An isoleucine on a β-strand lay at the heart of this site, with all three CDRs of the starting nanobody gathered around it. It belonged to the target, a bacterial gamma-butyrobetaine hydroxylase-like N-terminal domain-containing protein.

Target sequence: MIAPKEIRKQGGKSLKITWSDNHPSEYTFRLLRQNCQCAMCVDERSGAQILKKEEVPVALDGLQVNIVGNYALGITFGDGHSTGIFVYKHLRKICPCEQCKAESKPAEAKIYLDKEDLKTRVD

Starting nanobody: EVQLVESGGGLVQPGGSLRLSCAASDYISRYLEFGWYRQAPGKGREFVAAINVLGNTDYADSVKGRFTISRDNSKNTVYLQMNSLRAEDTAVYYCAAMDYRDGPKYYWGQGTQVTVSS

Predicted starting complex, target first:
Amino acid sequence: MIAPKEIRKQGGKSLKITWSDNHPSEYTFRLLRQNCQCAMCVDERSGAQILKKEEVPVALDGLQVNIVGNYALGITFGDGHSTGIFVYKHLRKICPCEQCKAESKPAEAKIYLDKEDLKTRVD
Amino acid sequence: EVQLVESGGGLVQPGGSLRLSCAASDYISRYLEFGWYRQAPGKGREFVAAINVLGNTDYADSVKGRFTISRDNSKNTVYLQMNSLRAEDTAVYYCAAMDYRDGPKYYWGQGTQVTVSS
């Protein structure tokens, strides 16, 4: 089960988490706001984000971070939004680093075939 | 899975008040958020209000200042106080329990009718 080892608020702009596997993640509060899963932010039928990402202020502050049980953070944002509960599994999934972005994409078959192999496969 | 039973709906004149209750078959502290939604005839279901496990609330713009969501963990009940009711508030009101630990999961009540008419 993924869990944080350390959570550090970097002023009002970002949140740093070191995970139990030692992976470092840094989230702007803008990114967190854009990925909020609460009832105000997510359409209940489709699961799609109701909040348009471009409508989130570029310079959005995080005002407060609360620990919720052993599985989530509650975040109050500078735009007044406070209902967001950010489950650690979700936070880990949305890590913006290049490694995590690549791992979250659908798997592509990275088959490195030379031209001779491709020719024998054309039926 | 949690069962939710709404009550407190009825017929009320414009400017009147109603208090809806949502009784849960499970501890409400187990869910990340509770919400009220409403659906008028011929329209899609729309968000009204939510309260999360920390007690923080949010409201649709159309009901801000008139409606108040609250929770009572000891009674396993979520409430919607509706004041200054208008004809446009006429709808079936649904309670929802929300758990998004493994992606969004919604558990719905059967609804209670609110009718605002002169």

Numbering is sequential along each chain, without an antibody scheme. The isoleucine, Ile85, formed a largely hydrophobic patch with the target's Val68, Tyr71 and Val87, while a target loop from Gln37 to Arg45 reached the binder's framework. All structures and binding effects here were computed and would need confirming by experiment.

## Met98→Arg

Predicted engagement of the target intensified with Met98→Arg in CDR3. Methionine had rested against target Ala39; arginine kept that contact and added a hydrogen bond to the backbone of target Gln37. Binder Asn52 and Tyr100 each lost a contact, but a polar residue seemed to suit this loop. The mutant became the parent.

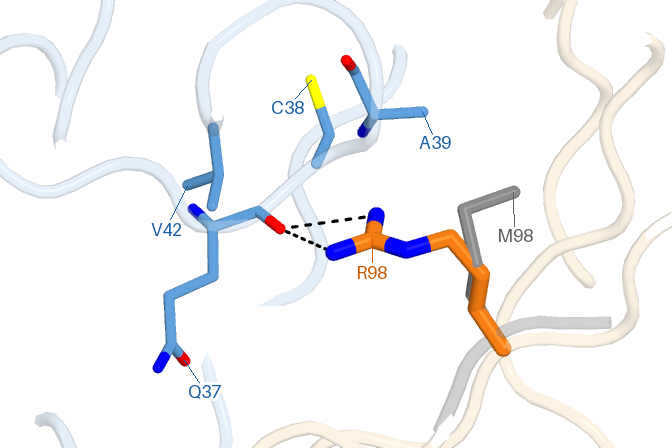
Met98→Arg, with the old side chain gray, the new one orange, and target Gln37, Cys38, Ala39 and Val42 blue. Each close-up shows one of several predicted models, with close polar atoms joined by dashes; only those that persist from model to model count as bonds in the text.

## Tyr100→Phe

With Tyr100→Phe in CDR3, modelled binding stayed about level with the parent, which was retained. The ring still lay against target Gln37, Ile85 and Val87, so the lost hydrogen bond to the Ile85 backbone looked dispensable.

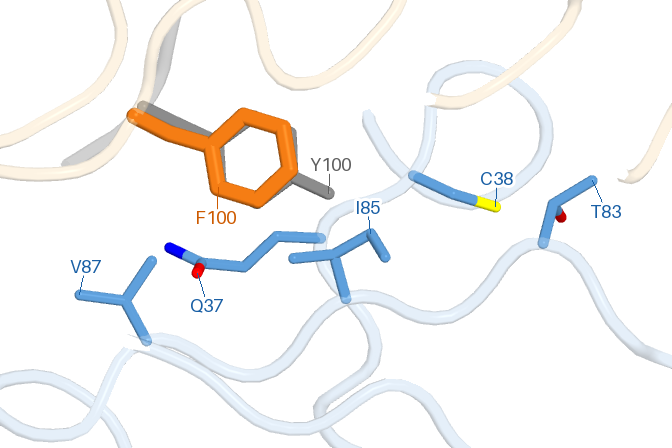
Tyr100→Phe beside target Gln37, Ile85 and Val87.

## Asn52→His

Asn52→His was tried in CDR2, and binding dropped steeply in the model. Asparagine had fitted against target Thr83 and Ile85, hydrogen-bonding to the Thr83 backbone. The mutant could not be placed reliably, so crowding by the larger ring was only a plausible explanation.

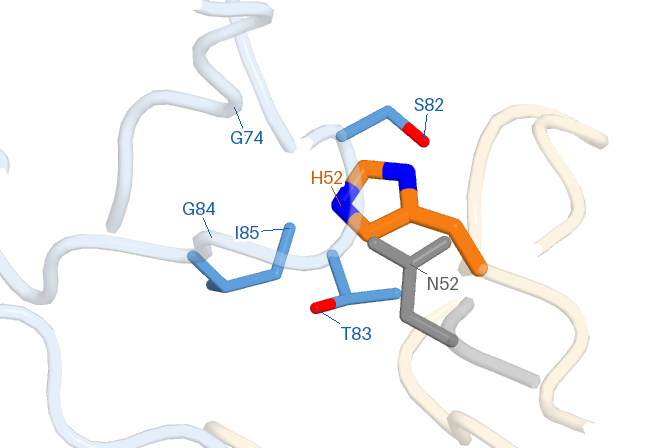
Asn52→His near target Ser82, Thr83 and Ile85.

## Arg98→Asp

Arg98→Asp appeared highly detrimental to predicted binding, and no trustworthy complex emerged. Arginine had donated a hydrogen bond to the backbone of target Gln37. A carboxylate could not, and may have been repelled by a target loop already carrying Asp43 and Glu44.

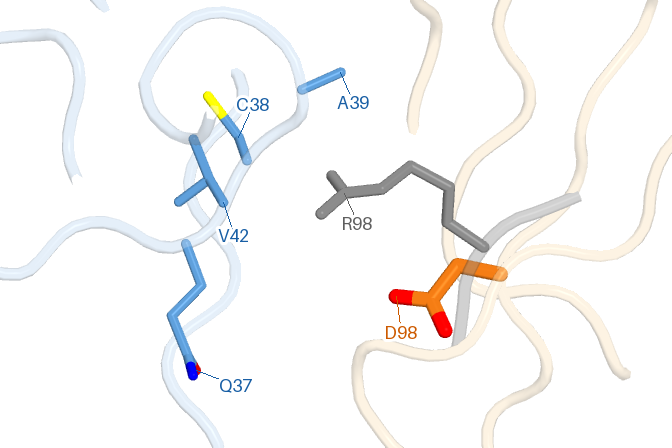
Arg98→Asp, laid onto the parent's pose, with target Gln37, Cys38 and Ala39.

## Leu32→Glu and Leu54→Ile

Computed engagement waned sharply with Leu32→Glu in CDR1 and Leu54→Ile in CDR2. Glutamate stayed on target Tyr71 and Ile85 and hydrogen-bonded to the tyrosine, probably at the price of burying charge. Residue 54 left target Val68 and Ile85 for Asn66, and binder Asp102 lost its salt bridge to target Lys89. Neither mutation could be blamed alone.

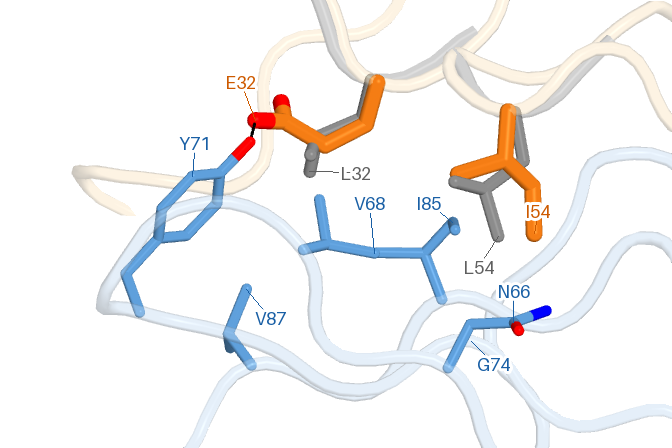
Leu32→Glu and Leu54→Ile among target Asn66, Val68, Tyr71 and Ile85.

## Tyr100→His

With Tyr100→His, predicted binding deteriorated relative to the parent. Histidine only grazed target Gln37, Ile85 and Val87, where tyrosine and phenylalanine had both settled. This surface apparently preferred a larger, less polar ring.

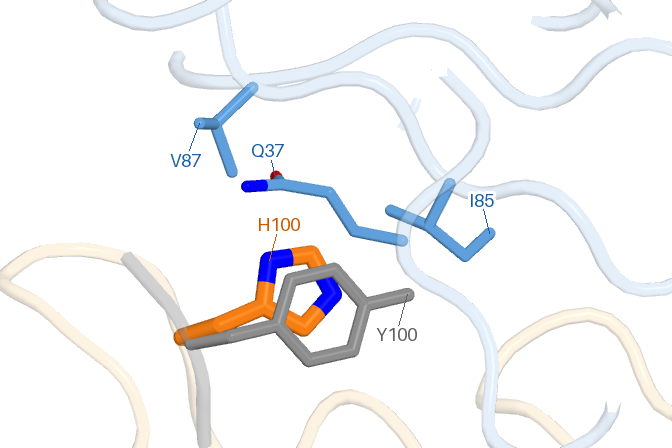
Tyr100→His, with the parent laid onto the new pose, beside target Gln37, Ile85 and Val87.

## Tyr106→Arg

When Tyr106→Arg was tried in CDR3, modelled binding fell. Tyrosine had leaned on target Glu44, but arginine bonded to the backbone of target Gln37 instead of pairing with that acid. Binder Tyr100 also lost its hydrogen bond, and binder Arg101 left target Val87, losses that may have outweighed the gains.

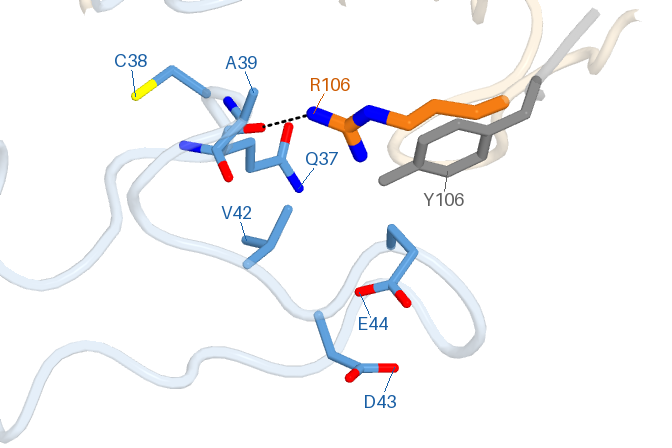
Tyr106→Arg along the target loop, including Gln37, Asp43 and Glu44.

## Tyr59→Gly

Tyr59→Gly in CDR2 appeared beneficial to computed binding and was carried forward. Both residues scarcely reached target Met40, and no other contact changed, so the interface offered no explanation.

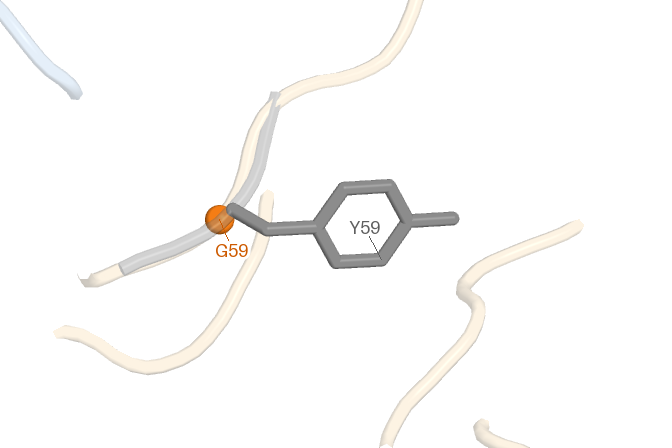
Tyr59→Gly, with no target residue near enough to draw.

## Ala50→Val and Asn56→Arg

Predicted engagement strengthened with the CDR2 pair Ala50→Val and Asn56→Arg. Alanine had merely brushed target Ala39, whereas valine nestled against Ala39, Met40 and Thr83. Residue 56 exchanged a hydrogen bond to the backbone of target Ser82 for bonds to target Asn66 and Thr76, lying across Ser82 and Thr83. Better filling, longer reach or both could have helped, and both mutations entered the parent.

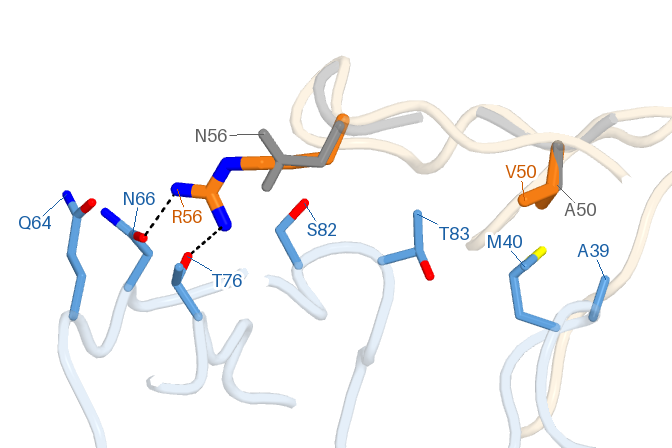
Ala50→Val and Asn56→Arg with target Ala39, Met40, Asn66, Thr76 and Thr83.

## Tyr100→Phe revisited

In this new parent, Tyr100→Phe again left expected binding essentially unchanged, and tyrosine stayed. By now the hydroxyl had no hydrogen bond to lose, and both rings covered target Gln37, Ile85 and Val87.

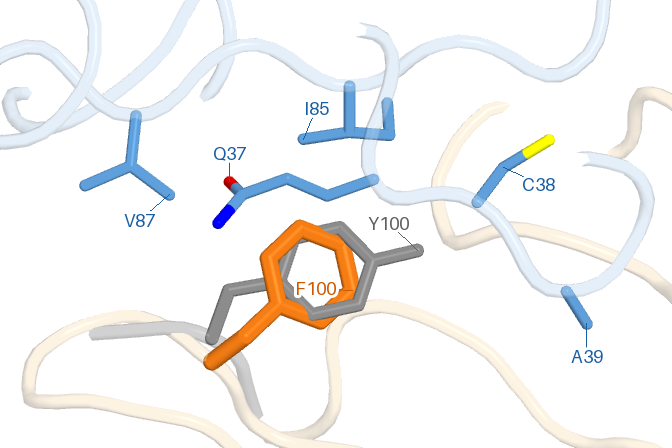
Tyr100→Phe against target Gln37, Cys38, Ile85 and Val87.

## Glu33→Ala

Glu33→Ala was tried in CDR1, and modelled binding plunged. Glutamate had lain along target Cys38 and Ala39, hydrogen-bonding to the Ala39 backbone; alanine made no lasting contact. Binder Leu32 also left target Tyr71 and Ile85, while binder Arg30 and Tyr31 moved onto that tyrosine. The glutamate had probably held CDR1 in register.

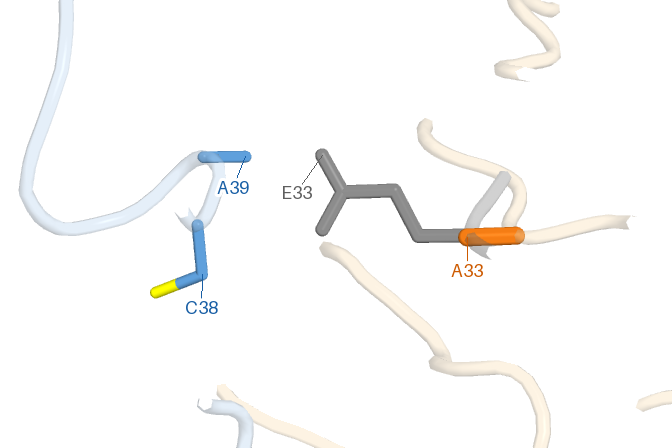
Glu33→Ala facing target Cys38 and Ala39.

## Asp58→Arg and Tyr100→Glu

Asp58→Arg in CDR2, together with Tyr100→Glu, appeared severely detrimental to predicted binding. Arginine kept target Met40 and gained target Thr83 and the Gly80 backbone, but binder Val50 lost Met40 and Thr83. Glutamate gave up the ring's packing against target Gln37, Ile85 and Val87. That echoed the histidine result, though either mutation could have contributed.

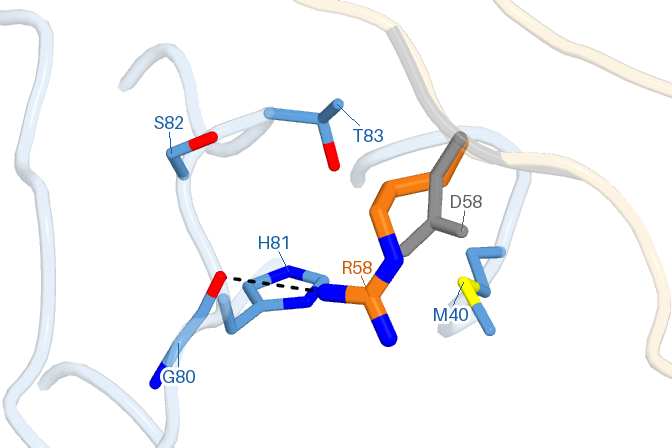
Asp58→Arg near target Met40, Gly80 and Thr83.

## Asp58→Tyr

Computed engagement waned with Asp58→Tyr. Like aspartate, tyrosine touched target Met40, but binder Val50 lost its own contact there. Arginine had come with the same loss, suggesting that bulk at position 58 competed with the valine.

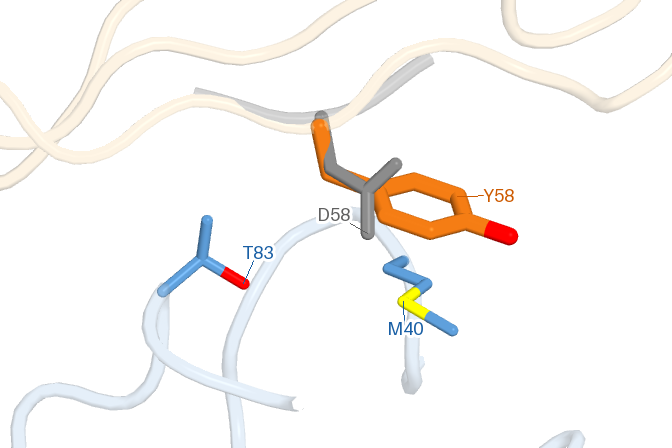
Asp58→Tyr beside target Met40 and Thr83.

## Val53→Pro and Tyr106→His

With Val53→Pro in CDR2 and Tyr106→His in CDR3, predicted binding fell below the parent's. Each kept its target partner, Ile85 and Glu44 respectively, yet binder Leu32 lost target Tyr71 and Ile85, and binder Glu33 lost target Cys38. Proline may have disturbed neighbouring CDR1, but its effect was not separated from the histidine's.

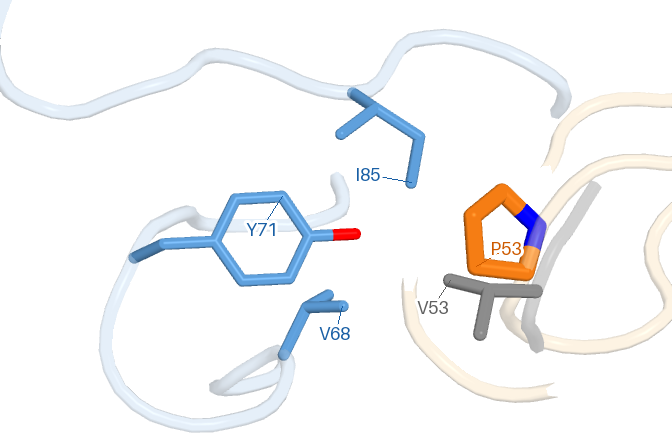
Val53→Pro with target Val68, Tyr71 and Ile85.

## Arg56→His

Arg56→His was tried, and binding held steady in the model, so arginine remained. Histidine gave up the hydrogen bonds to target Asn66 and Thr76, while both it and binder Asn52 bonded to the backbone of target Ser82. The arginine's bonds thus seemed replaceable.

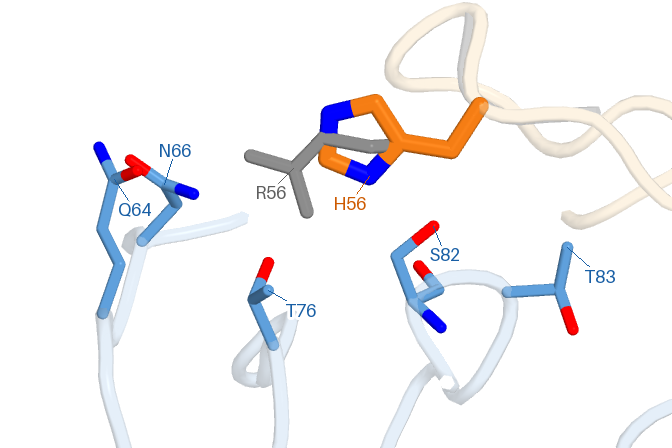
Arg56→His among target Asn66, Thr76, Ser82 and Thr83.

## Arg98→Asn

Arg98→Asn appeared inconsequential for predicted binding and was not kept. Asparagine made no persistent target contact, although binder Tyr100 picked up target Cys38. This cast doubt on the bond to target Gln37 as the source of arginine's earlier gain. Being polar without being acidic may have mattered more.

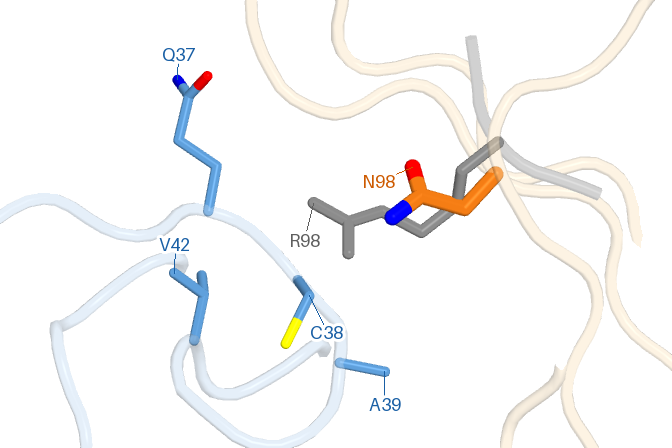
Arg98→Asn near target Gln37, Cys38 and Ala39.

## Asn52→Trp and Arg56→Gln

Modelled engagement weakened drastically with Asn52→Trp and Arg56→Gln. In the parent, residue 52 had bonded to target Thr83 and residue 56 to target Asn66 and Thr76; the mutant's placement was too uncertain for comparison. The single histidine mutants made tryptophan the likelier cause, without proving it.

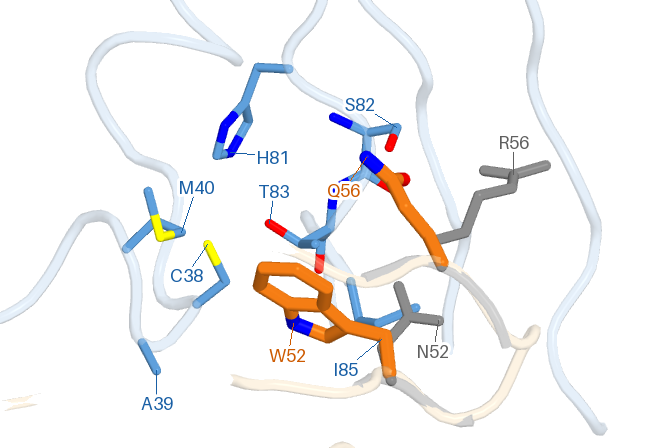
Asn52→Trp and Arg56→Gln, laid onto the parent's pose, with target Ser82, Thr83 and Ile85.

## What the target favored

The best design carried Ala50→Val, Asn56→Arg, Tyr59→Gly and Met98→Arg. It was predicted to bind far better than the starting nanobody, through a confidently modelled interface.

Final nanobody: EVQLVESGGGLVQPGGSLRLSCAASDYISRYLEFGWYRQAPGKGREFVAVINVLGRTDGADSVKGRFTISRDNSKNTVYLQMNSLRAEDTAVYYCAARDYRDGPKYYWGQGTQVTVSS

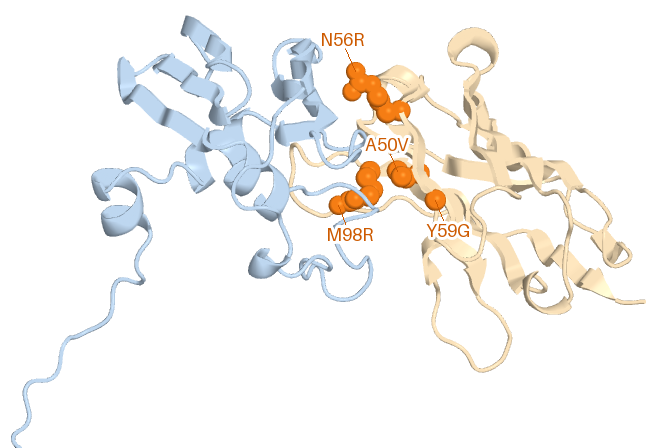
The final complex, with the target pale blue, the binder pale orange and the side chains that differ from the start as orange spheres.

The predictions favored a binder that covered the patch around target Ile85 with hydrophobic side chains: tyrosine or phenylalanine at 100, alongside Leu32, Val53 and Leu54, though those three were changed only in double mutants. They also favored binder Glu33 and a compact Asn52, hydrogen-bonded to the target backbone at Ala39 and Thr83.

Around this core, the preferred binder had valine at 50 against target Met40, a small residue such as aspartate at 58, and tyrosine at 106 joining framework Tyr37 and Trp108 around target Glu44. Arginine or histidine served at 56, arginine or asparagine served at 98, and glycine at 59 helped for reasons unseen. The models argued against bulk at binder positions 52 and 58, trimming Glu33, an acid at 98, and smaller polar or acidic replacements over the hydrophobic patch.